A binder for this site on a STAS/SEC14 domain-containing protein from Alteromonas faces a mixed chemical problem: exposed methionine and phenylalanine side chains lie among basic residues and beside an aspartate-rich loop.

Target: MLFARLKGTWNKEAAVSFAQRFKAQAAPLVERPWGHVVYLDDWDLCSPDMFPVIESLVEWCIDNNLKRAAQIYTPSAMKRQFLDRMVVEEMGDFTRACFDCEEAALAWLESELENLDHK

Starting binder: SEEEELRRELLRELEAELEYLSEVIERLRREGGDPDDIRQFVEFYEAHLEVYERIRAGMSYSEFAELMRRDPELARKVLRPN

Backbone model:
Amino acid sequence: MLFARLKGTWNKEAAVSFAQRFKAQAAPLVERPWGHVVYLDDWDLCSPDMFPVIESLVEWCIDNNLKRAAQIYTPSAMKRQFLDRMVVEEMGDFTRACFDCEEAALAWLESELENLDHK
Amino acid sequence: SEEEELRRELLRELEAELEYLSEVIERLRREGGDPDDIRQFVEFYEAHLEVYERIRAGMSYSEFAELMRRDPELARKVLRPN
């Protein structure tokens, strides 16, 4: 399980730095199905020039066995718009879901990752 | 365009926030609220209004986002009012 916390208003440079660090942290996990949790409550805005950077990171993750992503934030139209633009809702075995608390997100991830073996 | 969609969503959110702040200020004045609280909410309202008018006058979403990134005090007032 890989955890990330995003803060502030991001531009392309911040997204490139994050993507590099995220891939390095994910490297030990990629040989098996894995999930990740991202905390977005302190994340404000992002510029559109970072969208391709995050899209590419998501594609890499899915190609490298990411199966479930839990996104934790208080509902926000702007954050939903950013996430919908950058992250597919599902692709093959991959899916993401949004939560307003950590407990629900972790319970979902545990259940979903266990259930992948029963498909 | 993606820039224009984000700009329109931002305008809608700023309009909603301006309406909310106006209602809070009016209620506090009517109920004899703490003058320091009223001053704080007026400051939030004025910051939102200034940014809203700039965006309506032609500031792009990307220009607004960079302004928020470079000016943490303004960002606190507009994106995370308390």
């Amino acid at each position: 399980m890989l955890f990330a916390r995003l803060k502030g208003t991001w531009n392309k440079e911040a997204a490139v730095s994050f993507a590099q660090r995220f891939k390095a942290q994910a490297a030990p996990l990629v040989e098996r199905p894995w999930g990740h949790v991202v905390y977005l409550d302190d994340w404000d805005l992002c510029s559109p020039d970072m969208f391709p950077v995050i899209e590419s990171l998501v594609e890499w993750c899915i190609d490298n066995n990411l199966k479930r992503a839990a996104q934790i934030y208080t509902p926000s139209a702007m954050k939903r718009q950013f996430l919908d633009r950058m992250v597919v809702e599902e692709m093959g075995d991959f899916t993401r879901a949004c939560f307003d608390c950590e407990e629900a997100a972790l319970a979902w991830l545990e259940s979903e990752l266990e259930n992948l073996d029963h498909k | 365009s993606e820039e224009e969609e984000l700009r329109r969503e931002l305008l809608r959110e700023l309009e909603a926030e301006l309406e909310y702040l106006s209602e809070v200020i009016e209620r506090l004045r009517r109920e004899g609220g703490d003058p320091d609280d009223i001053r704080q909410f007026v400051e939030f309202y004025e910051a939102h209004l200034e940014v809203y008018e700039r965006i309506r006058a032609g500031m792009s979403y990307s220009e607004f986002a960079e302004l928020m990134r470079r000016d943490p005090e303004l960002a606190r007032k507009v994106l995370r009012p308390n």

All structures and effects here come from computation, and none has been confirmed by experiment. Each design makes one substitution in the parent, the best binder so far.

## Design 1: position 13

Q: Glu13, in the binder's first helix, touches target Met78 and hydrogen-bonds to its backbone. Would alanine in place of Glu13 leave binding unaffected?

A: No, predicted binding rises, and this becomes the parent. Ala13 touches target Met78 and Gln81, and the pose shifts, giving binder Glu9 a salt bridge to target Arg85. A small side chain may let the helix settle better.

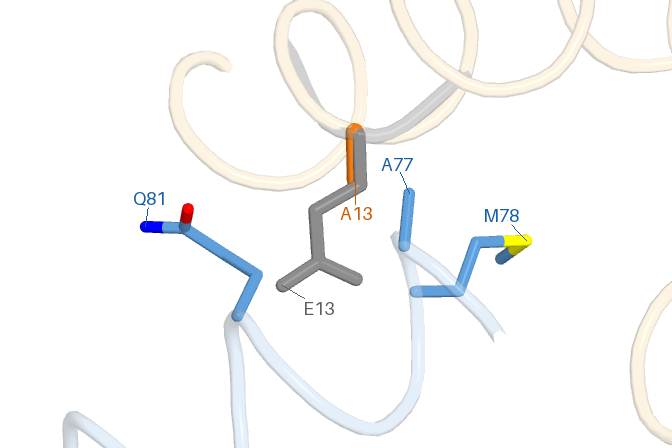
Alanine (orange) in place of Glu13 (gray, old binder overlaid on the new pose), with target Ala77, Met78 and Gln81 in blue. Throughout, dashed lines are the polar contacts of just the one model drawn; the description keeps to bonds found in a majority of the models.

## Design 2: position 9

Q: Besides its salt bridge, binder Glu9 lies against target Gln81, Phe82 and Arg85. Does serine in place of Glu9 strengthen, weaken or preserve binding?

A: Weakens, by this estimate. No reliable pose emerges; serine is probably too short to cover these residues.

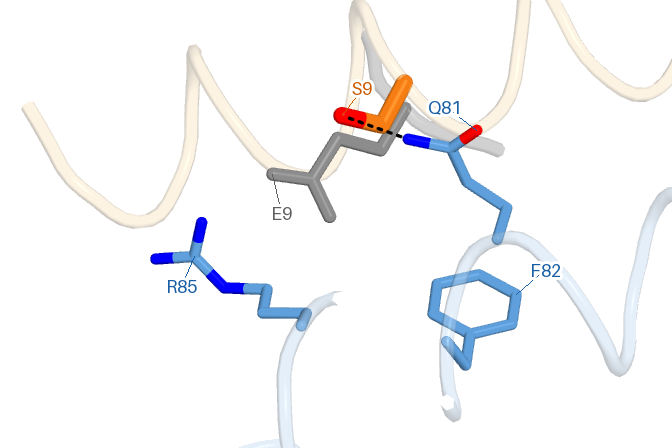
Serine in place of Glu9, with target Gln81, Phe82 and Arg85.

## Design 3: position 6

Q: Leu6, in the first helix, nestles against target Pro48, Phe51, Phe82 and Arg85. Does methionine in place of Leu6 improve on the parent?

A: No, predicted binding declines, and the pose is uncertain. Methionine is also nonpolar, so leucine's branched shape may matter.

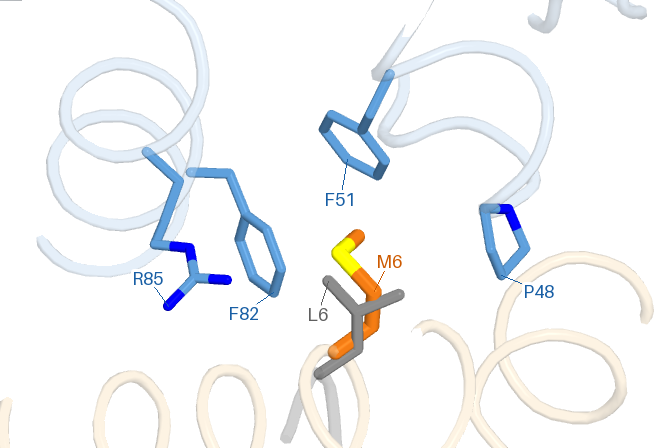
Methionine in place of Leu6, with target Pro48, Phe51, Phe82 and Arg85.

## Design 4: position 79

Q: Leu79, in the binder's fourth helix, contacts target Asp44, Leu45 and Met78, with a backbone hydrogen bond to target Lys79. Is it true that lysine in place of Leu79 would leave binding unaffected?

A: No, modelled binding drops sharply, with no dependable pose. Despite the nearby aspartate, a charge probably sits badly against leucine and methionine.

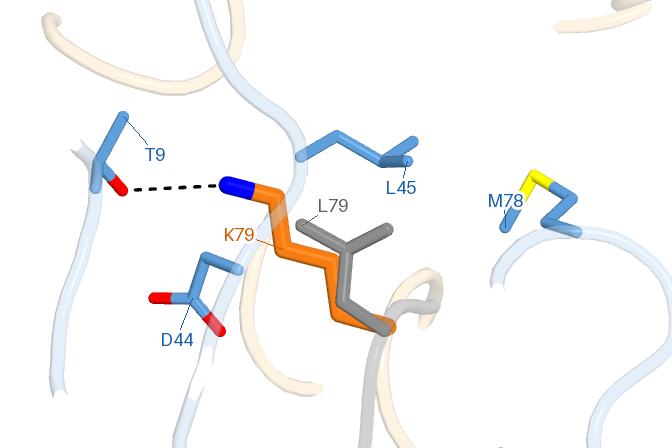
Lysine in place of Leu79, with target Asp44, Leu45 and Met78.

## Design 5: position 64

Q: Phe64, in the third helix, touches target Met78. What is your best estimate for tyrosine in place of Phe64: stronger, weaker or unchanged binding?

A: Weaker, by this estimate, and the binder cannot be placed with confidence. The added hydroxyl may be costly to bury.

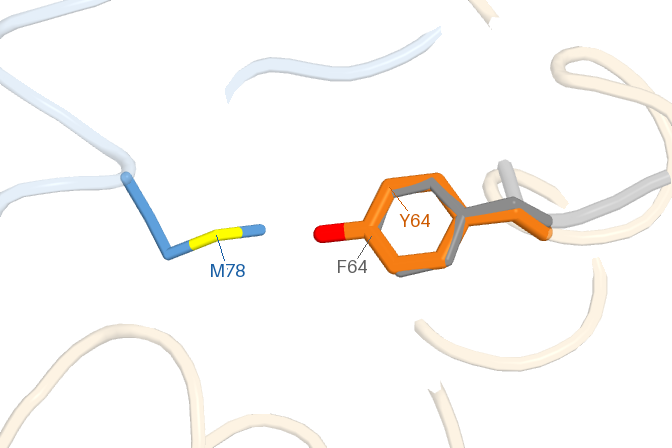
Tyrosine in place of Phe64, with target Met78.

## Design 6: position 80

Q: Arg80, in the binder's closing loop, forms salt bridges with target Asp42 and Asp44. Compared with the parent, does lysine in place of Arg80 improve binding?

A: No, computed binding declines. The lysine only grazes target Asp41, Asp42 and Lys79. Charge alone seems insufficient without arginine's reach and its broad hydrogen-bonding guanidinium group.

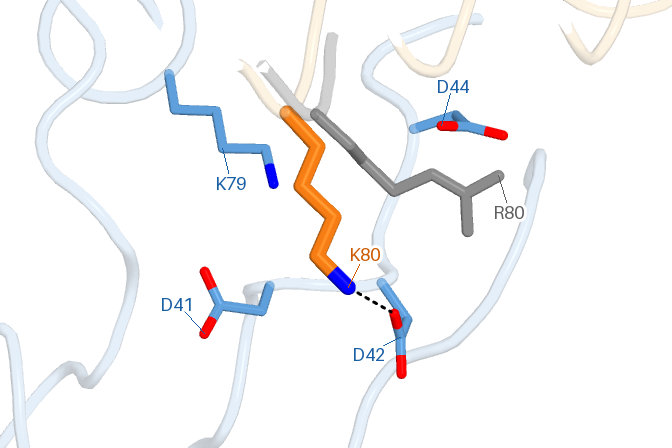
Lysine in place of Arg80, with target Asp41, Asp42, Asp44 and Lys79.

## Design 7: position 79

Q: Binder Leu79 rests on target Asp44, Leu45 and Met78. Would phenylalanine in place of Leu79 leave binding unaffected?

A: No, predicted binding rises, and this is the new parent. Phe79 keeps those contacts and the backbone hydrogen bond, and also presses on target Lys79. The ring probably fills the space better while remaining nonpolar.

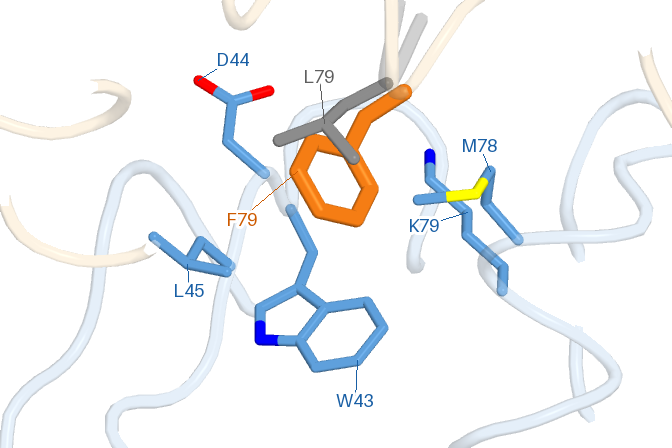
Phenylalanine in place of Leu79, with target Asp44, Leu45, Met78 and Lys79.

## Design 8: position 81

Q: Pro81, in the closing loop, just brushes target Pro75. Does asparagine in place of Pro81 strengthen, weaken or preserve binding?

A: Preserves it, by this estimate, so the parent stays. Asparagine makes the same glancing contact, apparently too little to matter.

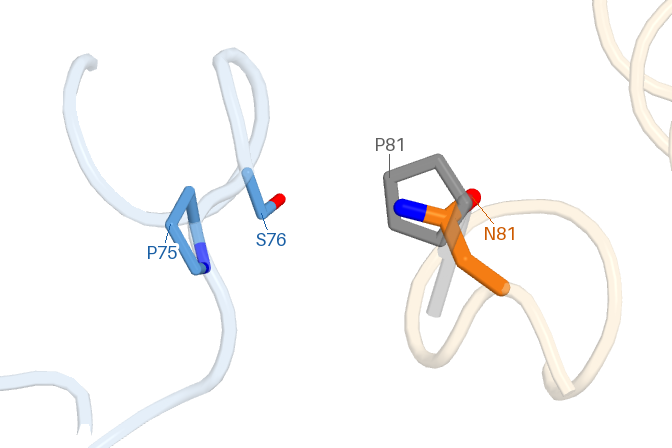
Asparagine in place of Pro81, with target Pro75 and Ser76.

## Design 9: position 6

Q: Binder Leu6 still meets target Pro48, Phe51, Phe82 and Arg85. Does alanine in place of Leu6 improve binding?

A: No, predicted binding falls steeply, without a trustworthy pose. A methyl group likely leaves this patch uncovered. Together with the methionine result, this suggests that both size and shape count.

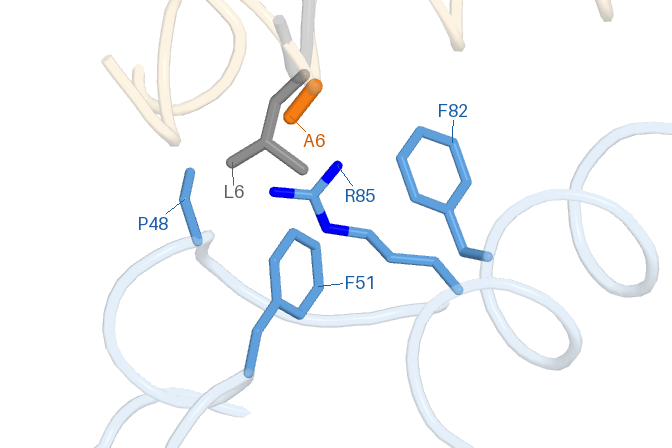
Alanine in place of Leu6, with target Pro48, Phe51, Phe82 and Arg85.

## Design 10: position 48

Q: His48, in the binder's second helix, lies at the fringe of target Met78. Would isoleucine in place of His48 leave binding unaffected?

A: No, modelled binding drops. Ile48 has no lasting target contact. Binder Ser62 gains one with target Pro48, but binder Phe79 loses its backbone hydrogen bond, hinting at an indirect effect.

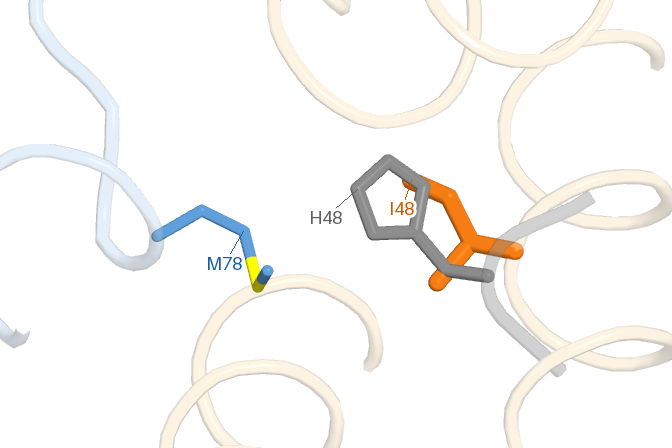
Isoleucine in place of His48, with target Met78.

## Design 11: position 80

Q: In the current parent, Arg80 hydrogen-bonds to the backbone of target Asp41 and Asp42 and pairs with the charges of Asp42 and Asp44. Does isoleucine in place of Arg80 strengthen, weaken or preserve binding?

A: Weakens it greatly, by this estimate, leaving the pose unresolved. A hydrocarbon side chain can supply neither interaction, which probably explains the loss.

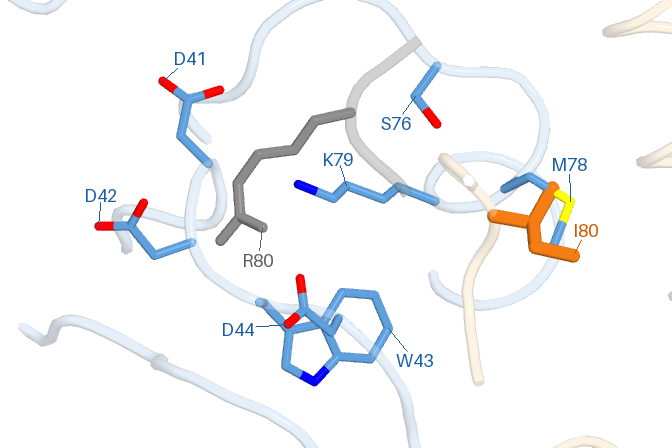
Isoleucine in place of Arg80, overlaid on the parent's pose, with target Asp41, Asp42 and Asp44.

## Design 12: position 9

Q: Binder Glu9 covers target Gln81, Phe82 and Arg85, forming a salt bridge with the last. Does isoleucine in place of Glu9 improve on the parent?

A: Yes, predicted binding improves, and the substitution is carried forward. Ile9 touches the same residues without the salt bridge, and binder Glu5 now leans on target Arg85. Given the serine result, covering this surface seems more important than carrying a charge.

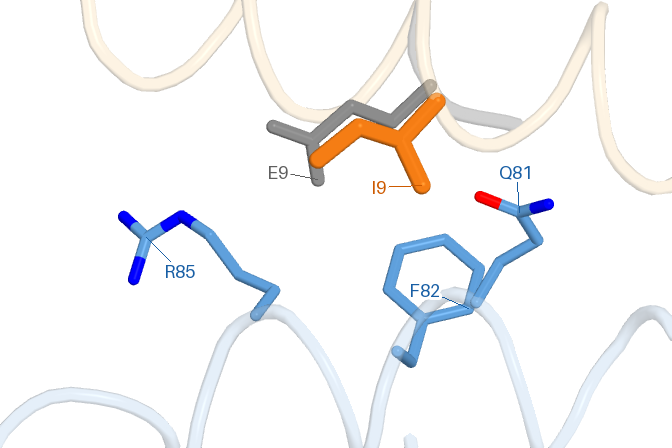
Isoleucine in place of Glu9, with target Gln81, Phe82 and Arg85.

## Design 13: position 27

Q: Arg27, in the first helix, makes no persistent target contact. Is it true that valine in place of Arg27 would leave binding unaffected?

A: Yes, essentially unaffected in the prediction, and the parent is kept. Valine likewise stays clear of the target.

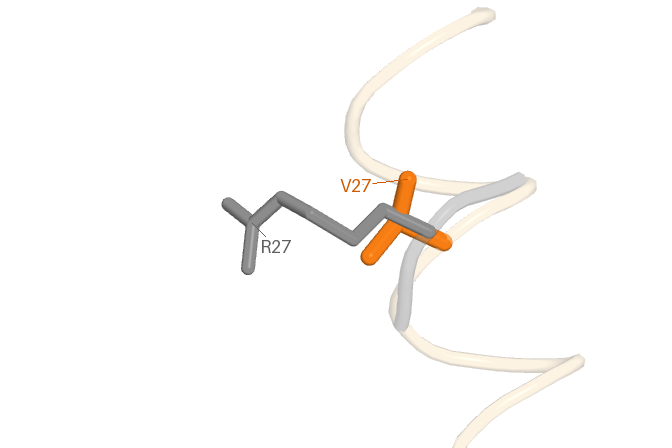
Valine in place of Arg27, with no target residue close enough to draw.

## Design 14: position 10

Q: Leu10, in the first helix, sits against target Met78 and Phe82. What is your estimate for isoleucine in place of Leu10: stronger, weaker or unchanged binding?

A: Much weaker, by this estimate. Ile10 keeps both contacts, but binder Val78 leaves target Met78, binder Phe79 loses its hydrogen bond, and binder Arg80 trades a backbone bond to target Asp42 for one to Pro75. Branching nearer the backbone may disturb the surrounding fit.

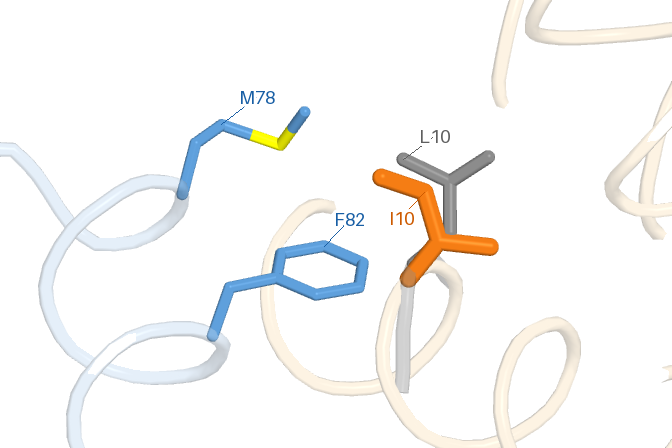
Isoleucine in place of Leu10, with target Met78 and Phe82.

## Design 15: position 44

Q: Phe44, in the binder's second helix, has no regular contact with the target. Does lysine in place of Phe44 improve binding?

A: Yes, predicted binding improves greatly, making this the parent. Lys44 has no steady contact either. Binder His48 now meets target Met78, and binder Pro81 meets target Asp41 and Thr74, while binder Glu17 stops packing against target Ala77. These changes do not clearly explain so large a gain.

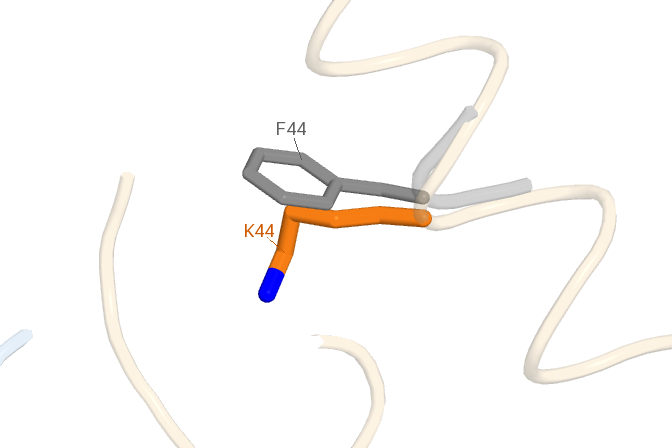
Lysine in place of Phe44, with no target residue close enough to draw.

## Design 16: position 80

Q: Binder Arg80 now touches target Asp42, hydrogen-bonds to its backbone and forms a salt bridge with Asp44. Would phenylalanine in place of Arg80 leave binding unaffected?

A: No, computed binding drops sharply. The ring touches both aspartates but makes neither polar bond, and binder His48 and Pro81 each lose a contact. As with lysine and isoleucine, the missing guanidinium is the likely cause.

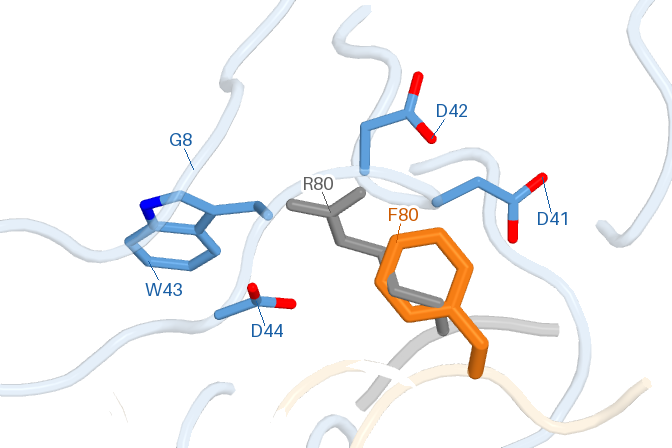
Phenylalanine in place of Arg80, with target Asp41, Asp42 and Asp44.

## What the target wants

Design 15 is the best overall, combining Ile9, Ala13, Lys44 and Phe79. It is predicted to bind far better than the starting binder, with a confidently modelled interface.

Final binder: SEEEELRRILLRALEAELEYLSEVIERLRREGGDPDDIRQFVEKYEAHLEVYERIRAGMSYSEFAELMRRDPELARKVFRPN

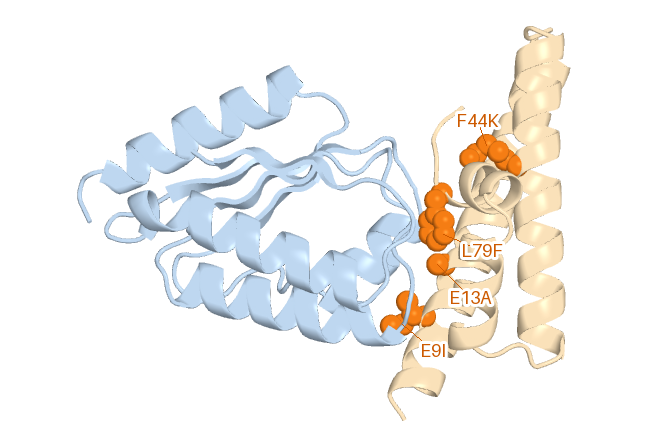
The final complex, with the target pale blue, the binder pale orange and the substituted side chains as orange spheres.

The predictions favor well-fitted nonpolar side chains over the target's Pro48, Phe51, Met78 and Phe82: leucine at binder positions 6 and 10, isoleucine at 9 and a small alanine at 13. They also favor binder Phe79 against target Leu45 and Met78, and Arg80 at the acidic loop. Binder Tyr61 and Glu17 add hydrogen bonds to the target backbone, and Glu2 and Glu5 pair with target Arg85, though these positions are untested. Lys44 and His48 are preferred for less obvious reasons, while binder positions 27 and 81 each tolerate the substitution tried.

The predictions argue against shrinking binder positions 6 or 9, putting lysine at 79 or replacing Arg80. Even conservative substitutions at Leu6, Leu10 and Phe64 are expected to weaken binding.